Reshaping a minibinder against DinB

The starting design was a 66-residue minibinder that laid two helices against a largely helical surface of the damage-inducible protein DinB from Pseudomonadota. All the structures and outcomes described here were computed, and none was measured in an experiment.

The target sequence: MNNETLQSLFHYKRWADDELLAALATLDAAQYGEAHHTALRIFNHIHVVDAIFKANLLGERHGFTATNTTETPTLAALHGAVTALDNWLVEYVTTLSPQACNTQIRFQFTDGDQGQMSRAEMLLHLVTHGGYHRGAIGRILVQCGITPPRDTLTTFLHRSEPERRGDAALADDKARP

The starting binder: SRLSREEVDALLNVYFETEEKFPPEIAGKAKDLFIEALQSGDREAFADFLAVLDPKIRRRFEAVLQ

Co-folded model of the target and the binder:
């Protein structure tokens, strides 16, 4: 796994997180209060795991005793916290050397189990874990009549870097002599 | 019988603590059954979900549902 791929994955994760939280904001919490609450709790779990792994990546202690919080944040507060942490993760992966990516890190999960993973493996876990649970939230949104965002890396790349599809030559003809 | 929000939160917490320990062959089915049962709001809707779990993990969910 090279740094360019990790950077691309974390730009995708940030985009996917933001798109889904914006979609969740359109759900009528008065009409779909229980679905809204469940979706919010699932997204909060994504965020808490990201925060735990940030601390473990930095070798810092954290105060989490579980992979969710007792209190449920407001959607606005959660969206802000997710954005801040996603921005931090994007910057973090941008600065990693290949050697740092391959360094093994020992840490303890919140249930007491021991873990050992490379930085790259820990970062990949955040991308895949987030996608796994975003999928569950998407299913809840469908059942409430909301079309969830199209949450795939290929969709992200098509939107953010359309030139990869080969259309850049056609779209850029006027810029070439 | 209907689930309270406190019961939903507790079930979600147990799920998040245990789901990475599900055997890979059942994890997708267990997730689908769990989300379906949560959305029903019906305590009895968890029967199919509980049936696919290892007994030690199952008992943790049963403790909340009692």
């Amino acid at each position: 796994m090279n740094n360019e791929t990790l950077q691309s994955l974390f730009h995708y994760k940030r985009w996917a997180d933001d798109e889904l939280l914006a979609a969740l904001a359109t759900l009528d919490a008065a009409q779909y209060g229980e679905a809204h609450h469940t979706a919010l709790r699932i997204f909060n779990h994504i965020h808490v795991v990201d925060a735990i792994f940030k601390a473990n990546l930095l070798g810092e202690r954290h105060g989490f005793t579980a992979t969710n919080t007792t209190e449920t944040p407001t959607l606005a507060a959660l969206h802000g916290a997710v954005t801040a942490l996603d921005n931090w993760l994007v910057e973090y992966v941008t600065t990693l050397s290949p050697q740092a990516c391959n360094t093994q890190i020992r840490f303890q999960f919140t249930d007491g189990d021991q873990g050992q993973m490379s930085r790259a493996e820990m970062l990949l876990h955040l991308v895949t874990h987030g996608g796994y649970h975003r999928g569950a939230i998407g299913r809840i949104l469908v059942q409430c009549g909301i079309t969830p965002p199209r949450d795939t890396l290929t969709t992200f790349l098509h939107r953010s870097e359309p030139e990869r599809r080969g259309d850049a030559a056609l779209a850029d003809d006027k810029a070439r002599p | 019988s209907r689930l309270s929000r406190e019961e939903v939160d507790a079930l979600l917490n147990v799920y998040f603590e245990t789901e990475e320990k599900f055997p890979p062959e059942i994890a997708g089915k267990a997730k689908d059954l769990f989300i379906e049962a949560l959305q029903s709001g019906d305590r009895e809707a968890f029967a199919d979900f509980l049936a696919v779990l290892d007994p030690k993990i199952r008992r943790r969910f049963e403790a909340v549902l009692q």

Along the binder's first helix, Arg5 formed a salt bridge with the target's Glu34, and Asp9 engaged its His37 and Arg41. Binder Leu12 also rested on Arg41, Phe16 lay against the target's Ile42, His45 and His133, and Glu19 hydrogen-bonded to that last histidine. From the second helix, Lys31 met the target's Tyr132 and Ala136, Ile35 touched its Ile140, and Gln39 reached Ile140 and Gln143. Each step altered the best design so far, called the parent sequence, and only improvements were carried forward.

The first step, F16V+E19P, was expected to weaken binding. The variant could not be placed reliably on DinB, so its contacts were unknown. Valine has less reach than phenylalanine, and proline both disrupts helices and lacks glutamate's means of bonding to target His133. Either substitution could have been responsible.

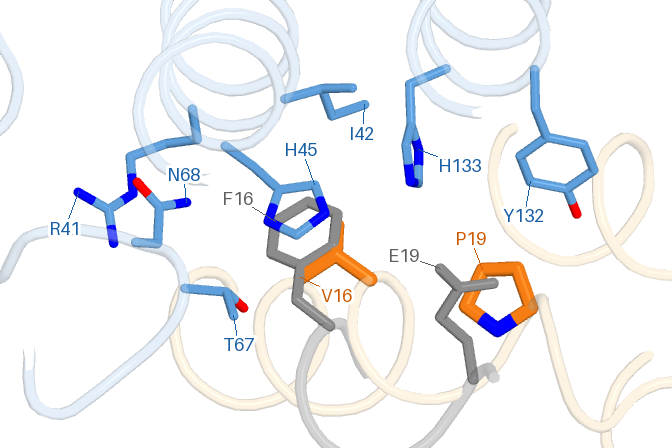
F16V+E19P near target Ile42, His45 and His133, with old side chains in gray, new ones in orange and target residues in blue. Throughout, dashed lines are the polar contacts of just the one model drawn; the text counts only contacts that most of the models share.

Relative to the parent sequence, L12Q+I35Y reduced predicted binding. Again no dependable arrangement emerged. Glutamine put a polar group where leucine had leaned on target Arg41, and tyrosine may have been too bulky beside target Ile140, but the two effects could not be separated.

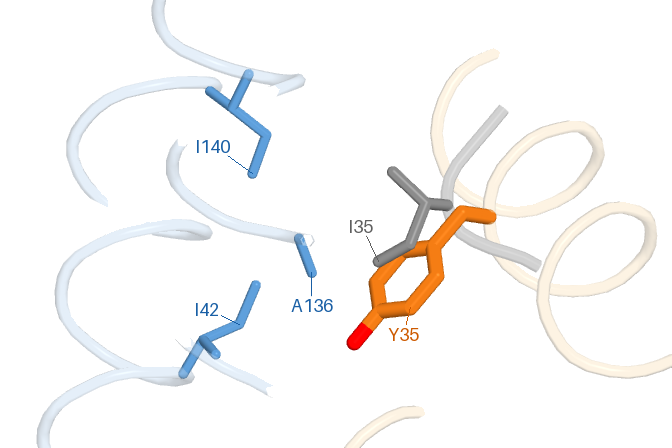
I35Y with the target's Ile42, Ala136 and Ile140.

The binder was next changed by F16E, and an enhancement of modelled binding followed. Glutamate kept the contact with target His45, gave up Ile42 and His133, and gained a hydrogen bond to Asn68 in a target loop. Meanwhile, binder Tyr15 settled against the target's Tyr132 and His133, and binder Glu19 also met Tyr132. The site seemed to reward a polar partner for the loop, perhaps helped by the closer fit of these neighbours. F16E entered the parent sequence.

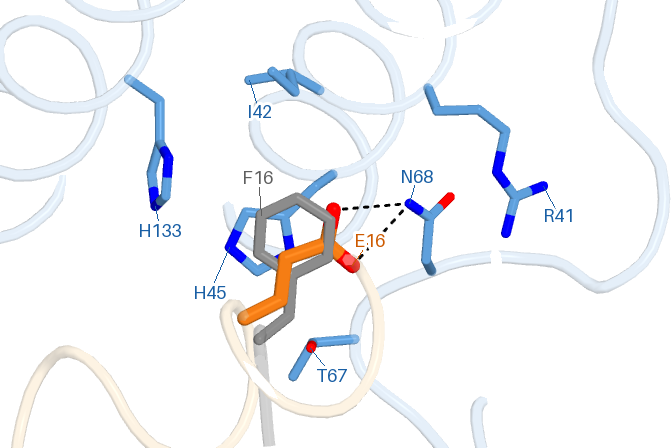
F16E among the target's Ile42, His45, Asn68 and His133.

E16I+Q39R was expected to weaken binding greatly. There was no trustworthy complex to inspect. Isoleucine's side chain could not have kept the hydrogen bond to target Asn68, and arginine brought positive charge toward the target helix bearing Arg139, so both were plausible liabilities.

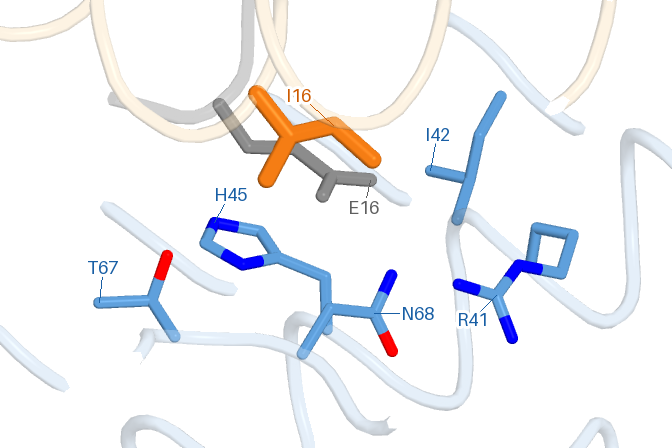
E16I beside the target's Ile42, His45 and Asn68.

What K31Q did to predicted binding was improve it. Like lysine, glutamine hydrogen-bonded to the backbone of target Tyr132 and lay against Tyr132 and Ala136, so the contacts did not explain the gain. One possibility was that a neutral amide cost less to shield from water than a charged amine. K31Q joined F16E in the parent sequence.

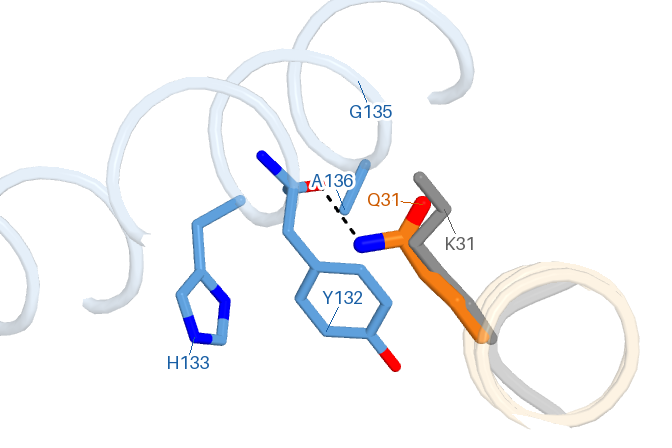
K31Q with the target's Tyr132, Gly135 and Ala136.

The next step introduced E17D, and computed binding was impaired. Binder Glu17 had no lasting partner on the target, and aspartate only grazed target Thr67. Those contacts offered little explanation, although aspartate's lower preference for helices may have unsettled the binder's first helix.

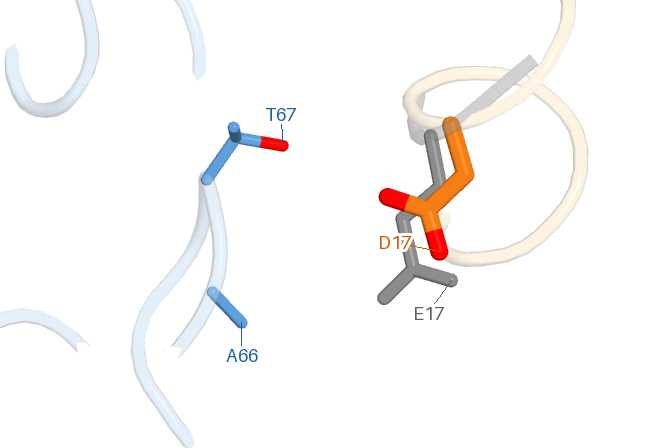
E17D near the target's Ala66 and Thr67.

R5L was expected to weaken binding sharply. Leucine still touched target His37 but could not replace arginine's salt bridge to Glu34. Binder Arg2 picked up that glutamate, while binder Leu12 lost a contact with target Thr38. The replacement charge pair apparently did not hold this end of the helix as well.

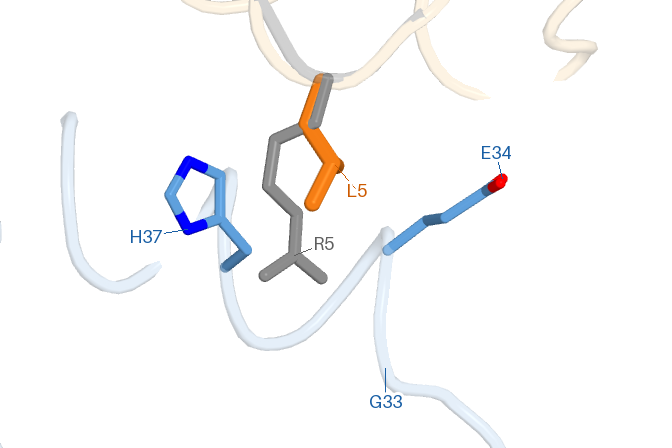
R5L alongside the target's Gly33, Glu34 and His37.

Compared with the parent sequence, D9H+E20F reduced predicted binding by a wide margin. Histidine preserved the hydrogen bond to target His37 and the contact with Arg41, while phenylalanine lost Glu20's faint touch on the target's His125 and His129. Elsewhere, binder Asn13 lost a hydrogen bond to Arg41 and binder Glu16 no longer nestled against Asn68, although Gln31 gained a bond to the backbone of target Ala136. The damage could not be assigned to either substitution alone.

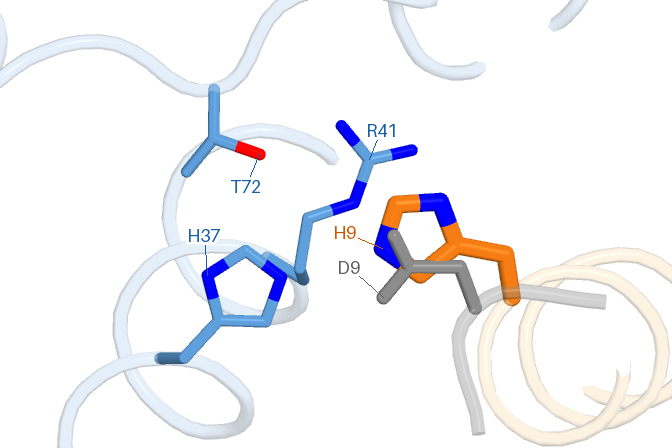
D9H with the target's His37, Arg41 and Thr72.

The binder was then changed by E16T, and a large drop in modelled binding followed. Threonine stayed against target His45 but lost both the packing and the hydrogen bond with Asn68. New bonds from binder Glu17 to target Thr67 did not compensate. Polarity alone seemed insufficient here, probably because threonine was too short to reach Asn68.

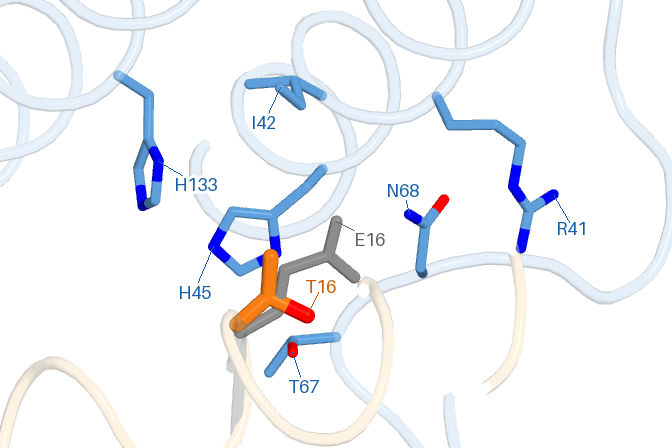
E16T near the target's His45, Thr67 and Asn68.

Y15V was expected to weaken binding severely. Tyrosine had hydrogen-bonded to target Tyr132 and rested against both Tyr132 and His133, whereas valine made no persistent contact. Binder Glu19 also lost its packing against those two residues, and Leu12 came away from target Thr38. The large ring appeared to support its neighbours as well as making contacts of its own.

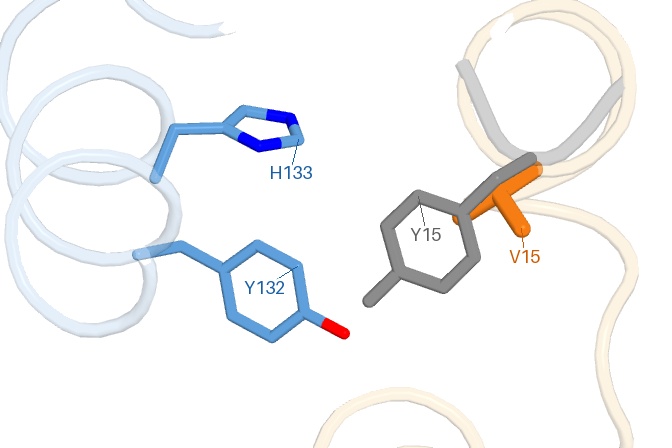
Y15V opposite the target's Tyr132 and His133.

What D9Y did to predicted binding was reduce it heavily. Aspartate had bonded to target His37 and sat against Arg41, but the tyrosine variant found no reliable position on the target. A bulky ring may have been hard to accommodate between those side chains.

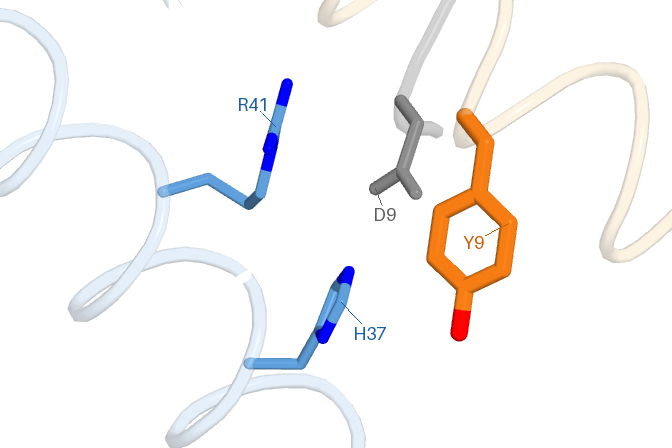
D9Y beside the target's His37 and Arg41.

The next substitution was Q31N, and computed binding was strongly impaired. Asparagine still touched target Tyr132 but lost the bond to its backbone and the contact with Ala136. Binder Asn13 also lost its bond to target Arg41, and Tyr15 its contact with His133. Asparagine carries the same amide as glutamine on a chain one carbon shorter, which suggested that reach mattered.

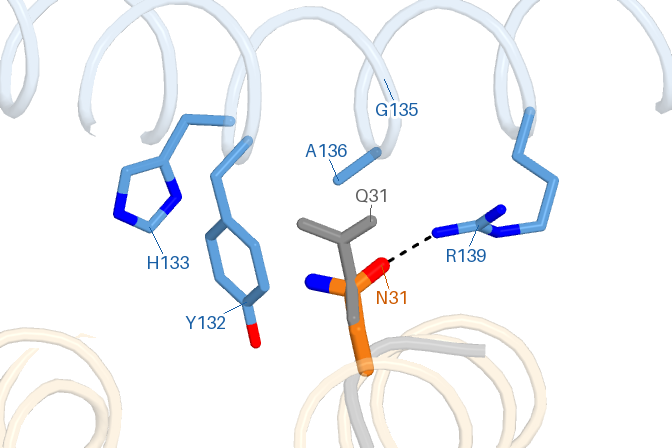
Q31N with the target's Tyr132, His133 and Ala136.

E16Y was expected to weaken binding greatly. No convincing bound structure remained. Although tyrosine can form hydrogen bonds, its rigid ring probably could not reproduce the way glutamate met the target's His45 and Asn68, consistent with glutamate's earlier advantage over phenylalanine.

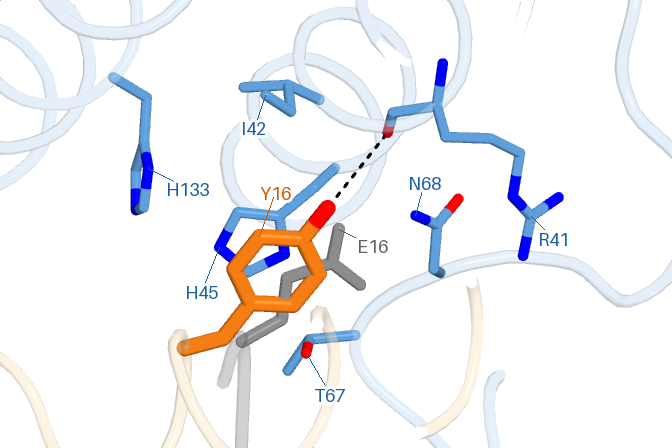
E16Y among the target's Ile42, His45, Asn68 and His133.

Relative to the parent sequence, E17Q+F22E reduced predicted binding. Glutamine brushed the target's Ala66 and Thr67, where Glu17 had made no steady contact, and replacing Phe22 in the binder's loop removed a glancing touch on target Tyr132. Binder Glu19 gained a bond to His45 but left Tyr132, while Tyr15 and Leu12 lost contact with the target's His133 and Thr38, respectively. These indirect losses may have mattered most, though neither substitution was tried alone.

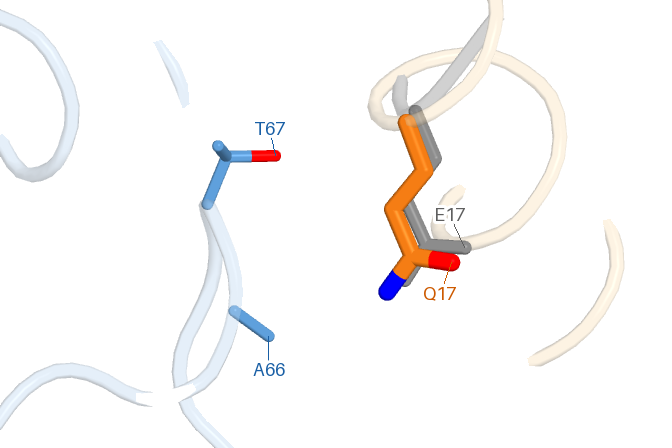
E17Q near the target's Ala66 and Thr67.

The binder was changed by E36D+Q39M, and a large enhancement of modelled binding followed. Aspartate kept the salt bridge to target Arg139 and added a hydrogen bond to Gln143. Methionine retained glutamine's contacts with the target's Ile140 and Gln143 and also reached its Ala35, while binder Gln31 gained a bond to the backbone of Ala136. A flexible nonpolar chain plausibly suited the patch between Ala35 and Ile140, but the credit belonged to the pair. Both entered the parent sequence.

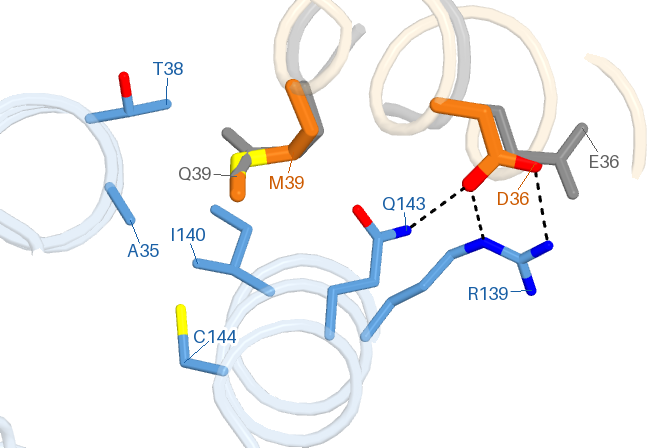
E36D+Q39M with the target's Ala35, Arg139, Ile140 and Gln143.

D9Q was expected to leave binding about as it was. Glutamine stayed against target Arg41, losing the salt bridge and the bond to His37 but gaining a bond to the backbone of Thr70. Binder Arg5 added contacts with the target's Gly33 and Glu34. The exchanges seemed to balance, suggesting that negative charge was not essential here. The parent sequence kept Asp9.

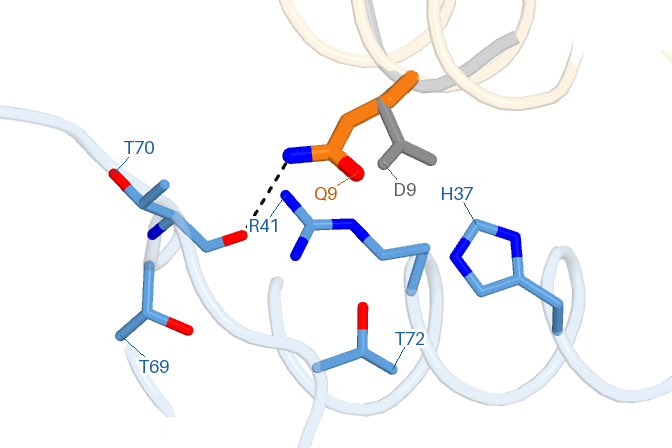
D9Q beside the target's His37, Arg41 and Thr70.

What N13A did to predicted binding was essentially nothing. In this parent sequence, Asn13 only skimmed the target's Arg41 and Asn68, so alanine, with no regular contact, apparently gave up little. The substitution was not carried forward.

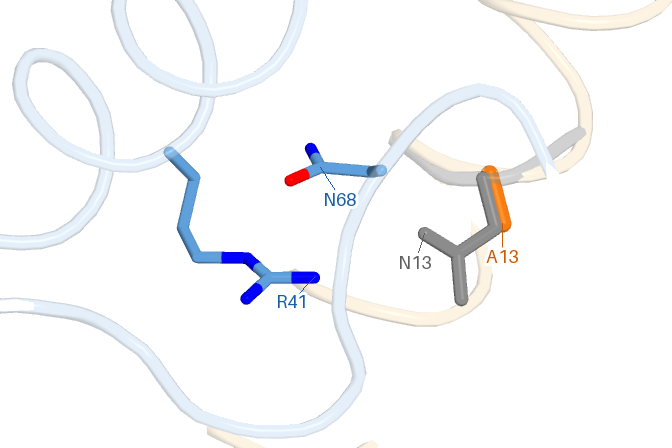
N13A near the target's Arg41 and Asn68.

The best design overall carried F16E+K31Q+E36D+Q39M. Its interface was modelled with confidence, and it was predicted to bind far better than the starting design.

The final binder: SRLSREEVDALLNVYEETEEKFPPEIAGKAQDLFIDALMSGDREAFADFLAVLDPKIRRRFEAVLQ

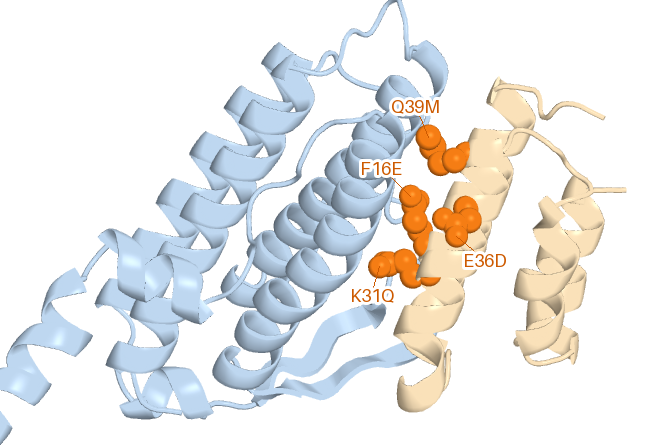
The whole final complex, with DinB in pale blue, the binder in pale orange and the side chains changed by F16E+K31Q+E36D+Q39M as orange spheres.

On the binder's first helix, the predictions favored arginine at position 5 to pair with target Glu34, tyrosine at 15 against target Tyr132 and His133, and glutamate at 16 to span target His45 and Asn68. Position 9, beside target Arg41, accepted aspartate or glutamine, and position 13 tolerated alanine. On the second helix, they favored glutamine at 31, long enough to bond to the target backbone, and the combination of aspartate at 36 facing Arg139 and Gln143 with methionine at 39 against Ala35 and Ile140. Binder Leu12, Glu19, Asp32 and Ile35 also sat in the interface, though none was varied alone.

The changes to avoid, by the same predictions, were shorter side chains at binder positions 15, 16 and 31, aromatic rings at 9 and 16, leucine at 5 and aspartate at 17. Across much of this surface, DinB appeared to prefer polar side chains with just the reach to meet a particular partner, backed by nonpolar packing around its Ile140.